The target is a minor capsid protein from Ruminococcus.

Target sequence: MINFVGLKLNANFDVERKKYFAEAQKTIDSEVLRLSDPYVPFRTGMMKKSGISGTKIGSGVIEYTAPYAKEQYYVNRGLGKEGMNRKKGTKGLRGPFFFERMKADHKEEILKRVSRKI

Starting nanobody binder, numbered sequentially: QVQLVESGGGSAQPGGSLRLSCAVSGSSFYPLIMGWFRQAPGKQRELVARIRRADGSTNYADSVKGRFTISRDNGWNTVYLQSNSLKPEDSAVYYCNVIAFNLDTFPLYEYWGQGTQVTVSS

This is the structural model for those sequences.
């Protein structure tokens, strides 16, 4: 199927334009990682570490490389440290679908930050 | 998915005018910069005009200043290029260009139209 959206373009445009685009994307990736962290399941910090080490800042792709990251994204119950469903202790935001929940809370903040950089 | 559809190209006499339009459609995207580039045969694509959503500022190539005007609708779904006092040197394929933020996945994307031919007779 031919897709007209997101076509990869020949790199014949202005070098200065490429520089602005790249710097803005680095800002987006950094902000998404930062704003996602309170939502990411935490037990040993390996999920957070795997997001930092697994993500190439500027790529437009956020990657958590911990082997259990996919499972935690879909099936974490929010019962751990600072969990959204924690029954005892400090309740927080950590749990499943952490990108979608971060997005629901911070989409406009990210947009404002990006708009200032571009 | 996002689509860019240019219109308003065609032929003009020297000194004439054309109004180019680029309709941007799709979901989950937020245009940040809209603009026009052009490419004549054997030449590199060059910036003609762009408009920045953040502050409304515009930039023009020196070769079109005072003759061309970029504008957009209130919703940032259409960008226009009013091209006055056309010269044979303005003959080129004109491309709409949009840099947008994806509201669902958060990357920046750059989109290009298919191009519309502008021909100014000599």
């Amino acid at each position: 199927m031919i897709n007209f959206v997101g076509l990869k373009l020949n790199a014949n445009f202005d070098v200065e334009r490429k520089k602005y685009f790249a710097e803005a994307q680095k800002t987006i990736d950094s902000e998404v990682l930062r704003l996602s962290d309170p939502y990411v399941p935490f037990r040993t910090g390996m999920m957070k570490k795997s997001g930092i080490s697994g993500t190439k800042i500027g790529s437009g792709v956020i990657e958590y490389t911990a082997p259990y990251a996919k499972e935690q994204y879909y099936v974490n119950r929010g019962l751990g440290k600072e969990g959204m469903n924690r029954k005892k202790g400090t309740k927080g935001l950590r749990g499943p679908f952490f990108f979608e929940r971060m997005k629901a809370d911070h989409k406009e903040e990210i947009l404002k930050r990006v708009s200032r950089k571009i | 998915q996002v689509q860019l559809v240019e219109s308003g190209g065609g032929s003009a006499q020297p000194g004439g005018s054309l109004r180019l339009s680029c309709a941007v459609s799709g979901s989950s995207f937020y245009p940040l910069i809209m603009g026009w580039f052009r490419q004549a045969p054997g030449k590199q694509r060059e910036l003609v005009a762009r408009i920045r959503r953040a502050d409304g500022s515009t930039n023009y190539a020196d070769s079109v200043k005072g003759r061309f005007t970029i504008s957009r609708d209130n919703g940032w779904n259409t960008v226009y290029l009013q091209s006055n006092s056309l010269k044979p040197e303005d003959s080129a394929v004109y491309y709409c260009n949009v840099i947008a933020f994806n509201l669902d996945t958060f990357p920046l994307y750059e989109y290009w139209g298919q191009g519309t031919q502008v021909t100014v007779s000599s």

None of these binders has been made or tested; all structures and outcomes are computed predictions.

## Trial 1: N97R and T105W

Do N97R and T105W favour complex formation?

Result: Formation is predicted to be strongly disfavoured. In the binder's CDR3, N97 has no steady target contact and T105 only grazes target F99. The variant cannot be placed reliably. Added bulk may be responsible, but the contacts don't say.

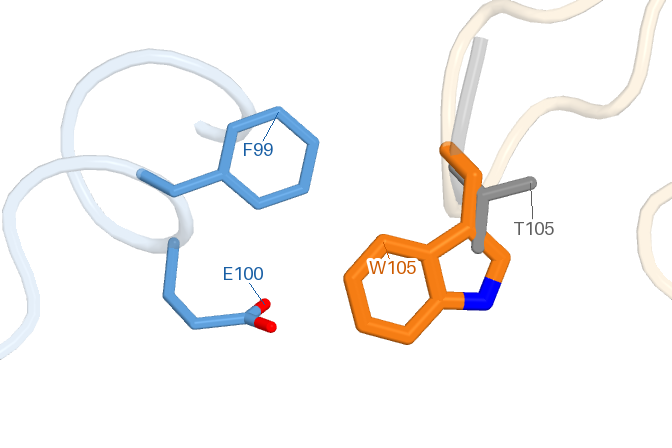
T105W overlaid on the earlier pose near target F99 and E100, with the old side chain gray, the new orange and target residues blue. Throughout, dashed lines are the polar contacts of just the one model drawn; the text goes by what most predictions agree on, which may be fewer bonds.

## Trial 2: L32I and L108K

How do L32I and L108K affect affinity?

Result: Predicted affinity falls sharply. Binder L32, in CDR1, rests against target I118. In CDR3, L108 contacts target F21, A24, I28, V114 and I118, and makes a backbone hydrogen bond with Q25. Lysine probably suits this greasy patch poorly, though either substitution could explain the uncertain pose.

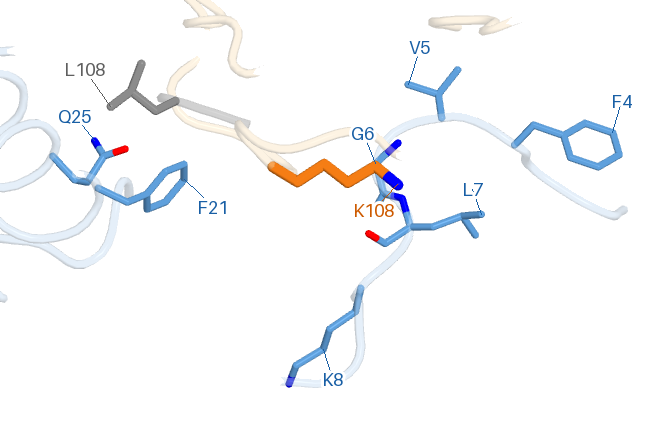
L108K overlaid on the earlier pose near target F21 and Q25.

## Trial 3: L32F

Would L32F be worth keeping?

Result: No, predicted binding declines. Leucine's contact with target I118 gives way to an unsettled pose. Both side chains are hydrophobic, so shape may matter here.

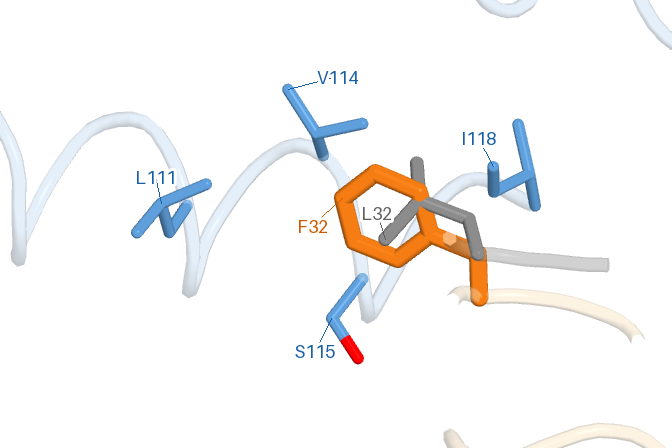
L32F with target L111, V114, S115 and I118.

## Trial 4: F106L and E110D

Is the F106L and E110D variant a downgrade from the running best, still the starting design?

Result: No, it is a predicted upgrade, and both CDR3 substitutions carry forward. L106 keeps phenylalanine's contacts with target V32, F99 and K103 but gives up M102, K107 and I110. The shorter D110 preserves the salt bridge to target R17 and adds contact with F21. Binder L103 and L108 also lose contacts, so fit may count for more than coverage.

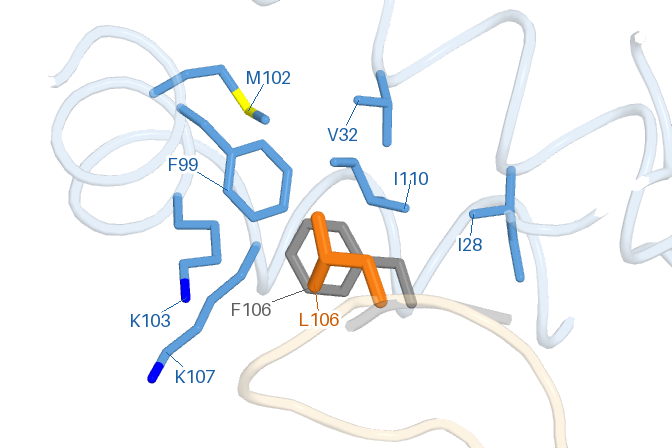
F106L with target V32, F99, M102 and K103.

## Trial 5: Y109W and D110L

Are Y109W and D110L expected to increase affinity?

Result: No, a large decrease is expected, with no reliable pose. Binder Y109, in CDR3, only brushes target F21, while D110 pairs with target R17. Leucine cannot form that salt bridge, but the larger tryptophan could also be responsible.

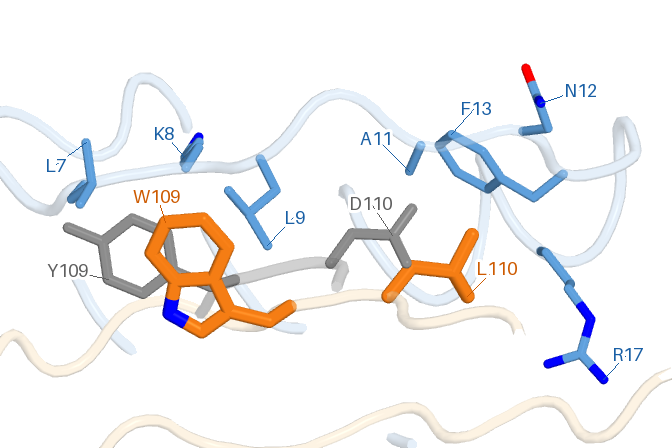
D110L and Y109W with target F13 and R17.

## Trial 6: F101L and P107R

Do F101L and P107R favour complex formation?

Result: Yes, formation is predicted to be favoured, and both join the running best. In CDR3, F101 lies against target I28, I110, L111 and V114, whereas leucine only skims I28 and L111. R107 keeps proline's contact with target G60. Binder L106 gains a backbone hydrogen bond with target Q25, and R52 switches its hydrogen bond from the target's I118 backbone to that of S115. The loop may settle better, though neither substitution is isolated.

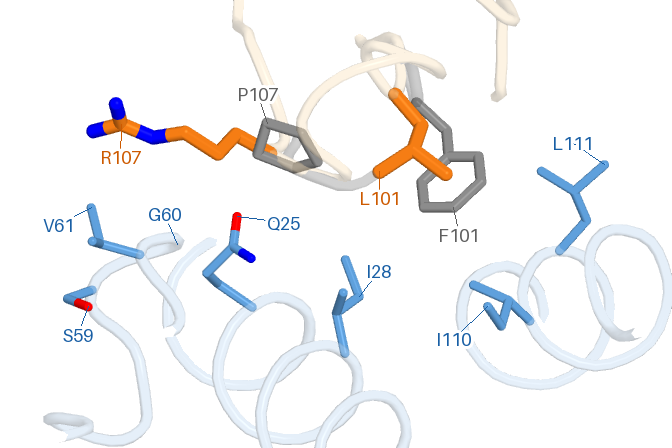
F101L and P107R with target I28, G60 and L111.

## Trial 7: S57G and R107E

What do S57G and R107E do to affinity?

Result: Predicted affinity drops steeply, and the pose becomes uncertain. Binder S57, in CDR2, has no steady target contact, and R107 touches target G60. Charge reversal or glycine's flexibility could matter; the contacts don't settle it.

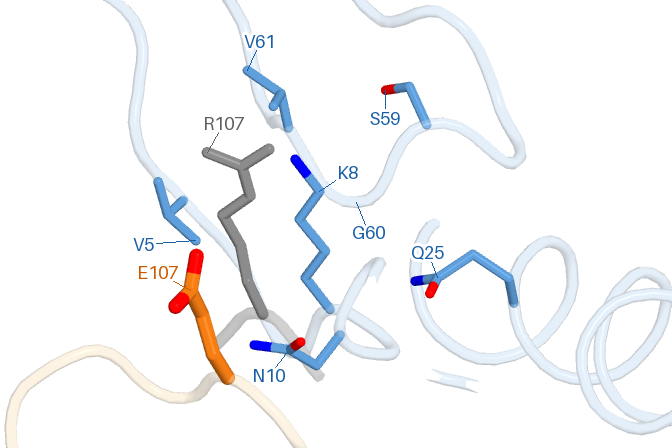
R107E with target K8, S59 and G60.

## Trial 8: T105F and D110Y

Would T105F and D110Y be worth adopting?

Result: Not especially; predicted binding barely changes, so neither is kept. Binder T105 grazes target G60 and F99, and phenylalanine similarly grazes L9 and F99. Y110 trades the salt bridge with target R17 for contact with F21. The pose shifts, bringing binder L106 against target V32 and L108 against I118, which may compensate.

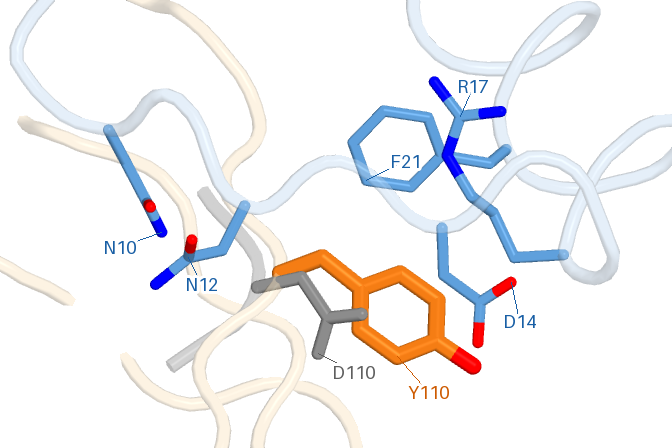
D110Y with target R17 and F21.

## Trial 9: Y30I and R52K

Is the Y30I and R52K variant a step down from the running best?

Result: No, it is predicted to be a lateral move and is set aside. In CDR1, I30 preserves tyrosine's contact with target L111. In CDR2, K52 loses arginine's hydrogen bond to the target's S115 backbone and only brushes I118. Neither the ring nor that bond appears essential.

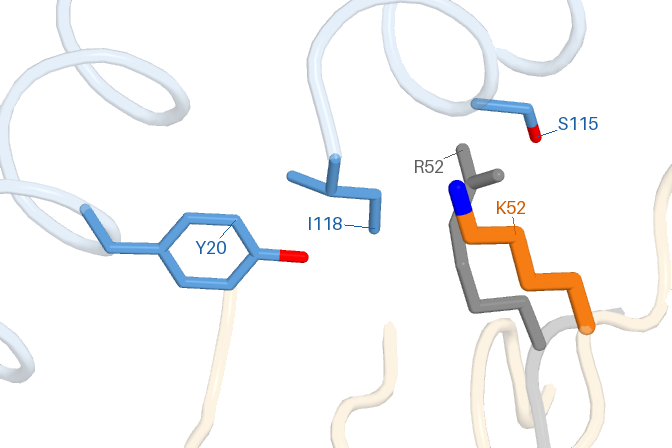
R52K with target S115 and I118.

## Trial 10: L32R and D104F

Should L32R and D104F raise affinity?

Result: No, a large decrease is expected. Binder L32 contacts target I118, and D104, in CDR3, makes a backbone hydrogen bond with target K103. The variant has no dependable pose. A charge beside I118 is a plausible cause, though D104F may contribute.

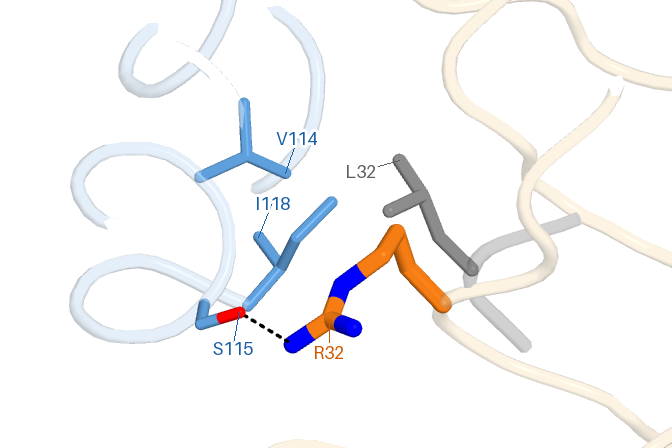
L32R with target V114, S115 and I118.

## Trial 11: T105Q and L108K

Is complex formation favoured by T105Q and L108K?

Result: It is predicted to be strongly disfavoured, again without a clear pose. Binder T105 is peripheral, whereas L108 lies against target F21, A24 and I28. Lysine at 108 now features in two large setbacks with different partners, suggesting that this patch resists charge.

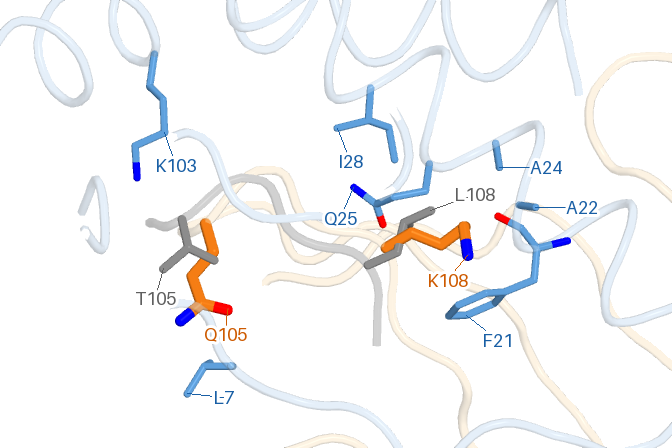
L108K and T105Q with target F21, Q25, I28 and K103.

## Trial 12: L106R and Y109N

How does affinity respond to L106R and Y109N?

Result: There is no discernible predicted effect, and the running best stands. R106 retains the backbone hydrogen bond with target Q25 but moves from F99 and K103 to V32 and I62 as the pose shifts. Arginine's long hydrocarbon stem may stand in for leucine. N109, like tyrosine, scarcely reaches target F21.

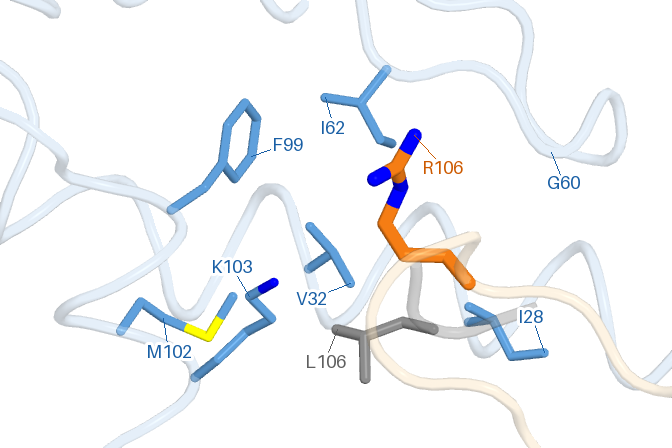
L106R with target V32, I62, F99 and K103.

## Trial 13: A54D

Would A54D be worth keeping?

Result: Yes, predicted binding improves, and it joins the running best. In CDR2, alanine only grazes target S115, while aspartate sits firmly against it. Binder L32 gains target V114, L106 gains V32, and L103 forms a backbone hydrogen bond with K103, although L108 loses A24. The target's nearby K112 and R116 may welcome a negative charge, but no salt bridge appears.

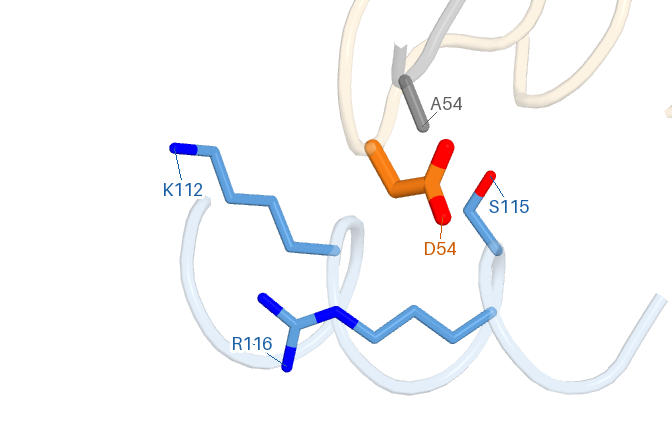
A54D with target K112, S115 and R116.

## Trial 14: L106E

Is L106E a downgrade from the running best?

Result: Yes, a large predicted downgrade, with no trustworthy pose. Binder L106 nestles against target V32 and F99. Since arginine was tolerated alongside Y109N, the trouble is probably glutamate's negative charge on a shorter stem.

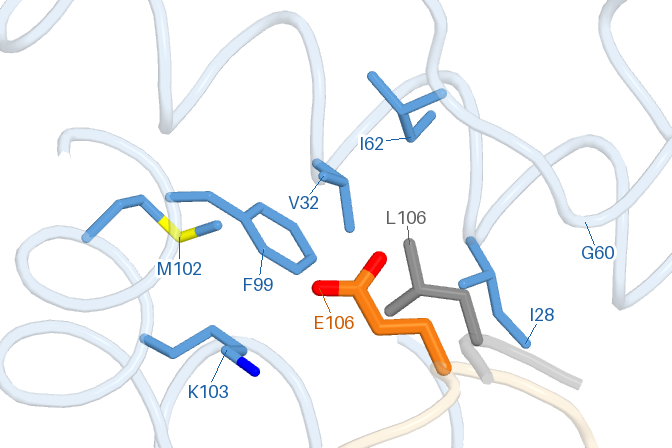
L106E with target V32, F99 and K103.

## Trial 15: L32V and I99Y

Are L32V and I99Y expected to increase affinity?

Result: No, a large decrease is expected. The shorter V32 keeps target I118 but loses V114. In CDR3, Y99 keeps isoleucine's contact with target F21 and adds I118, while binder D110 loses packing against target R17. These modest changes don't fully explain the drop.

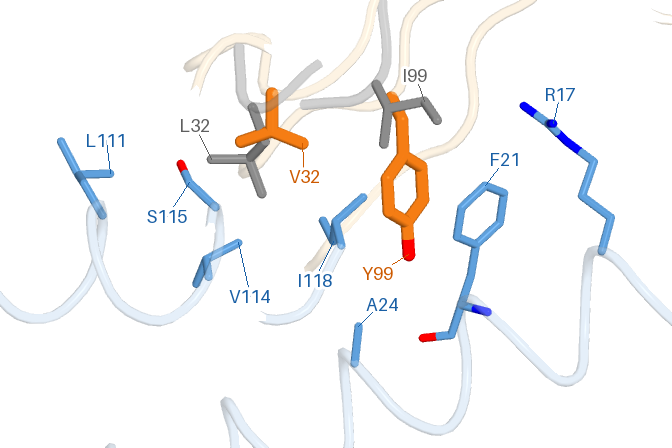
L32V and I99Y with target F21, V114 and I118.

## Trial 16: D54H and L108W

Do D54H and L108W favour complex formation?

Result: Formation is predicted to be strongly disfavoured, leaving the pose unresolved. Histidine removes the binder's negative charge beside target S115, and tryptophan may overfill the space L108 occupies against target F21, I28 and I118. Their effects cannot be separated.

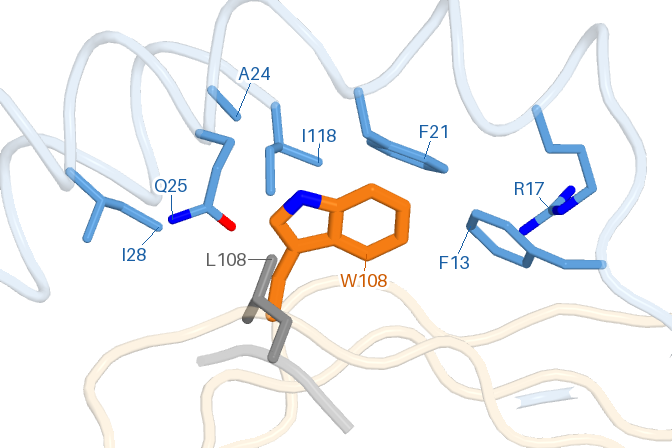
L108W with target F21, I28 and I118.

## What this target wants

The best design carries A54D, F101L, F106L, P107R and E110D. Its predicted binding is far better than the starting design's, with moderate confidence in the modelled interface.

Final sequence: QVQLVESGGGSAQPGGSLRLSCAVSGSSFYPLIMGWFRQAPGKQRELVARIRRDDGSTNYADSVKGRFTISRDNGWNTVYLQSNSLKPEDSAVYYCNVIALNLDTLRLYDYWGQGTQVTVSS

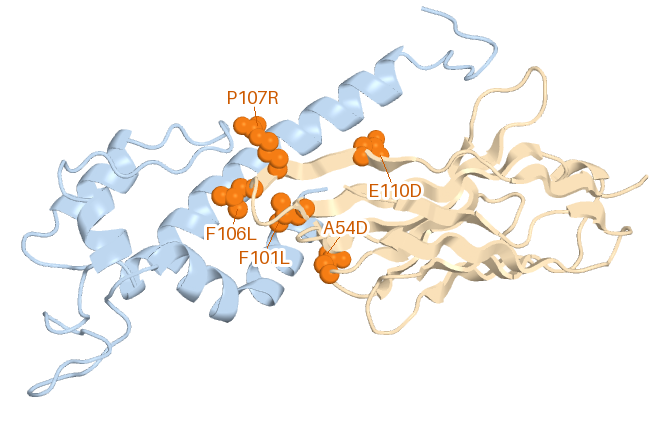
The final complex, with the target pale blue, the binder pale orange and substituted side chains as orange spheres.

The predictions favour medium-sized hydrophobic side chains against the target's helices: binder L108 on target F21, I28 and I118, L106 on V32 and F99, L101 on V114, and L32 on V114 and I118. Around these, they favour binder D54 beside target S115, R107 by G60 and D110 paired with R17, although that salt bridge appears replaceable. Of the retained substitutions, only A54D shows its benefit alone.

The clearest things to avoid are glutamate at binder position 106 and phenylalanine at 32. Every other replacement tried for L32 or L108 also lowers predicted binding, though always with a second substitution, so leucine is the safest choice at both.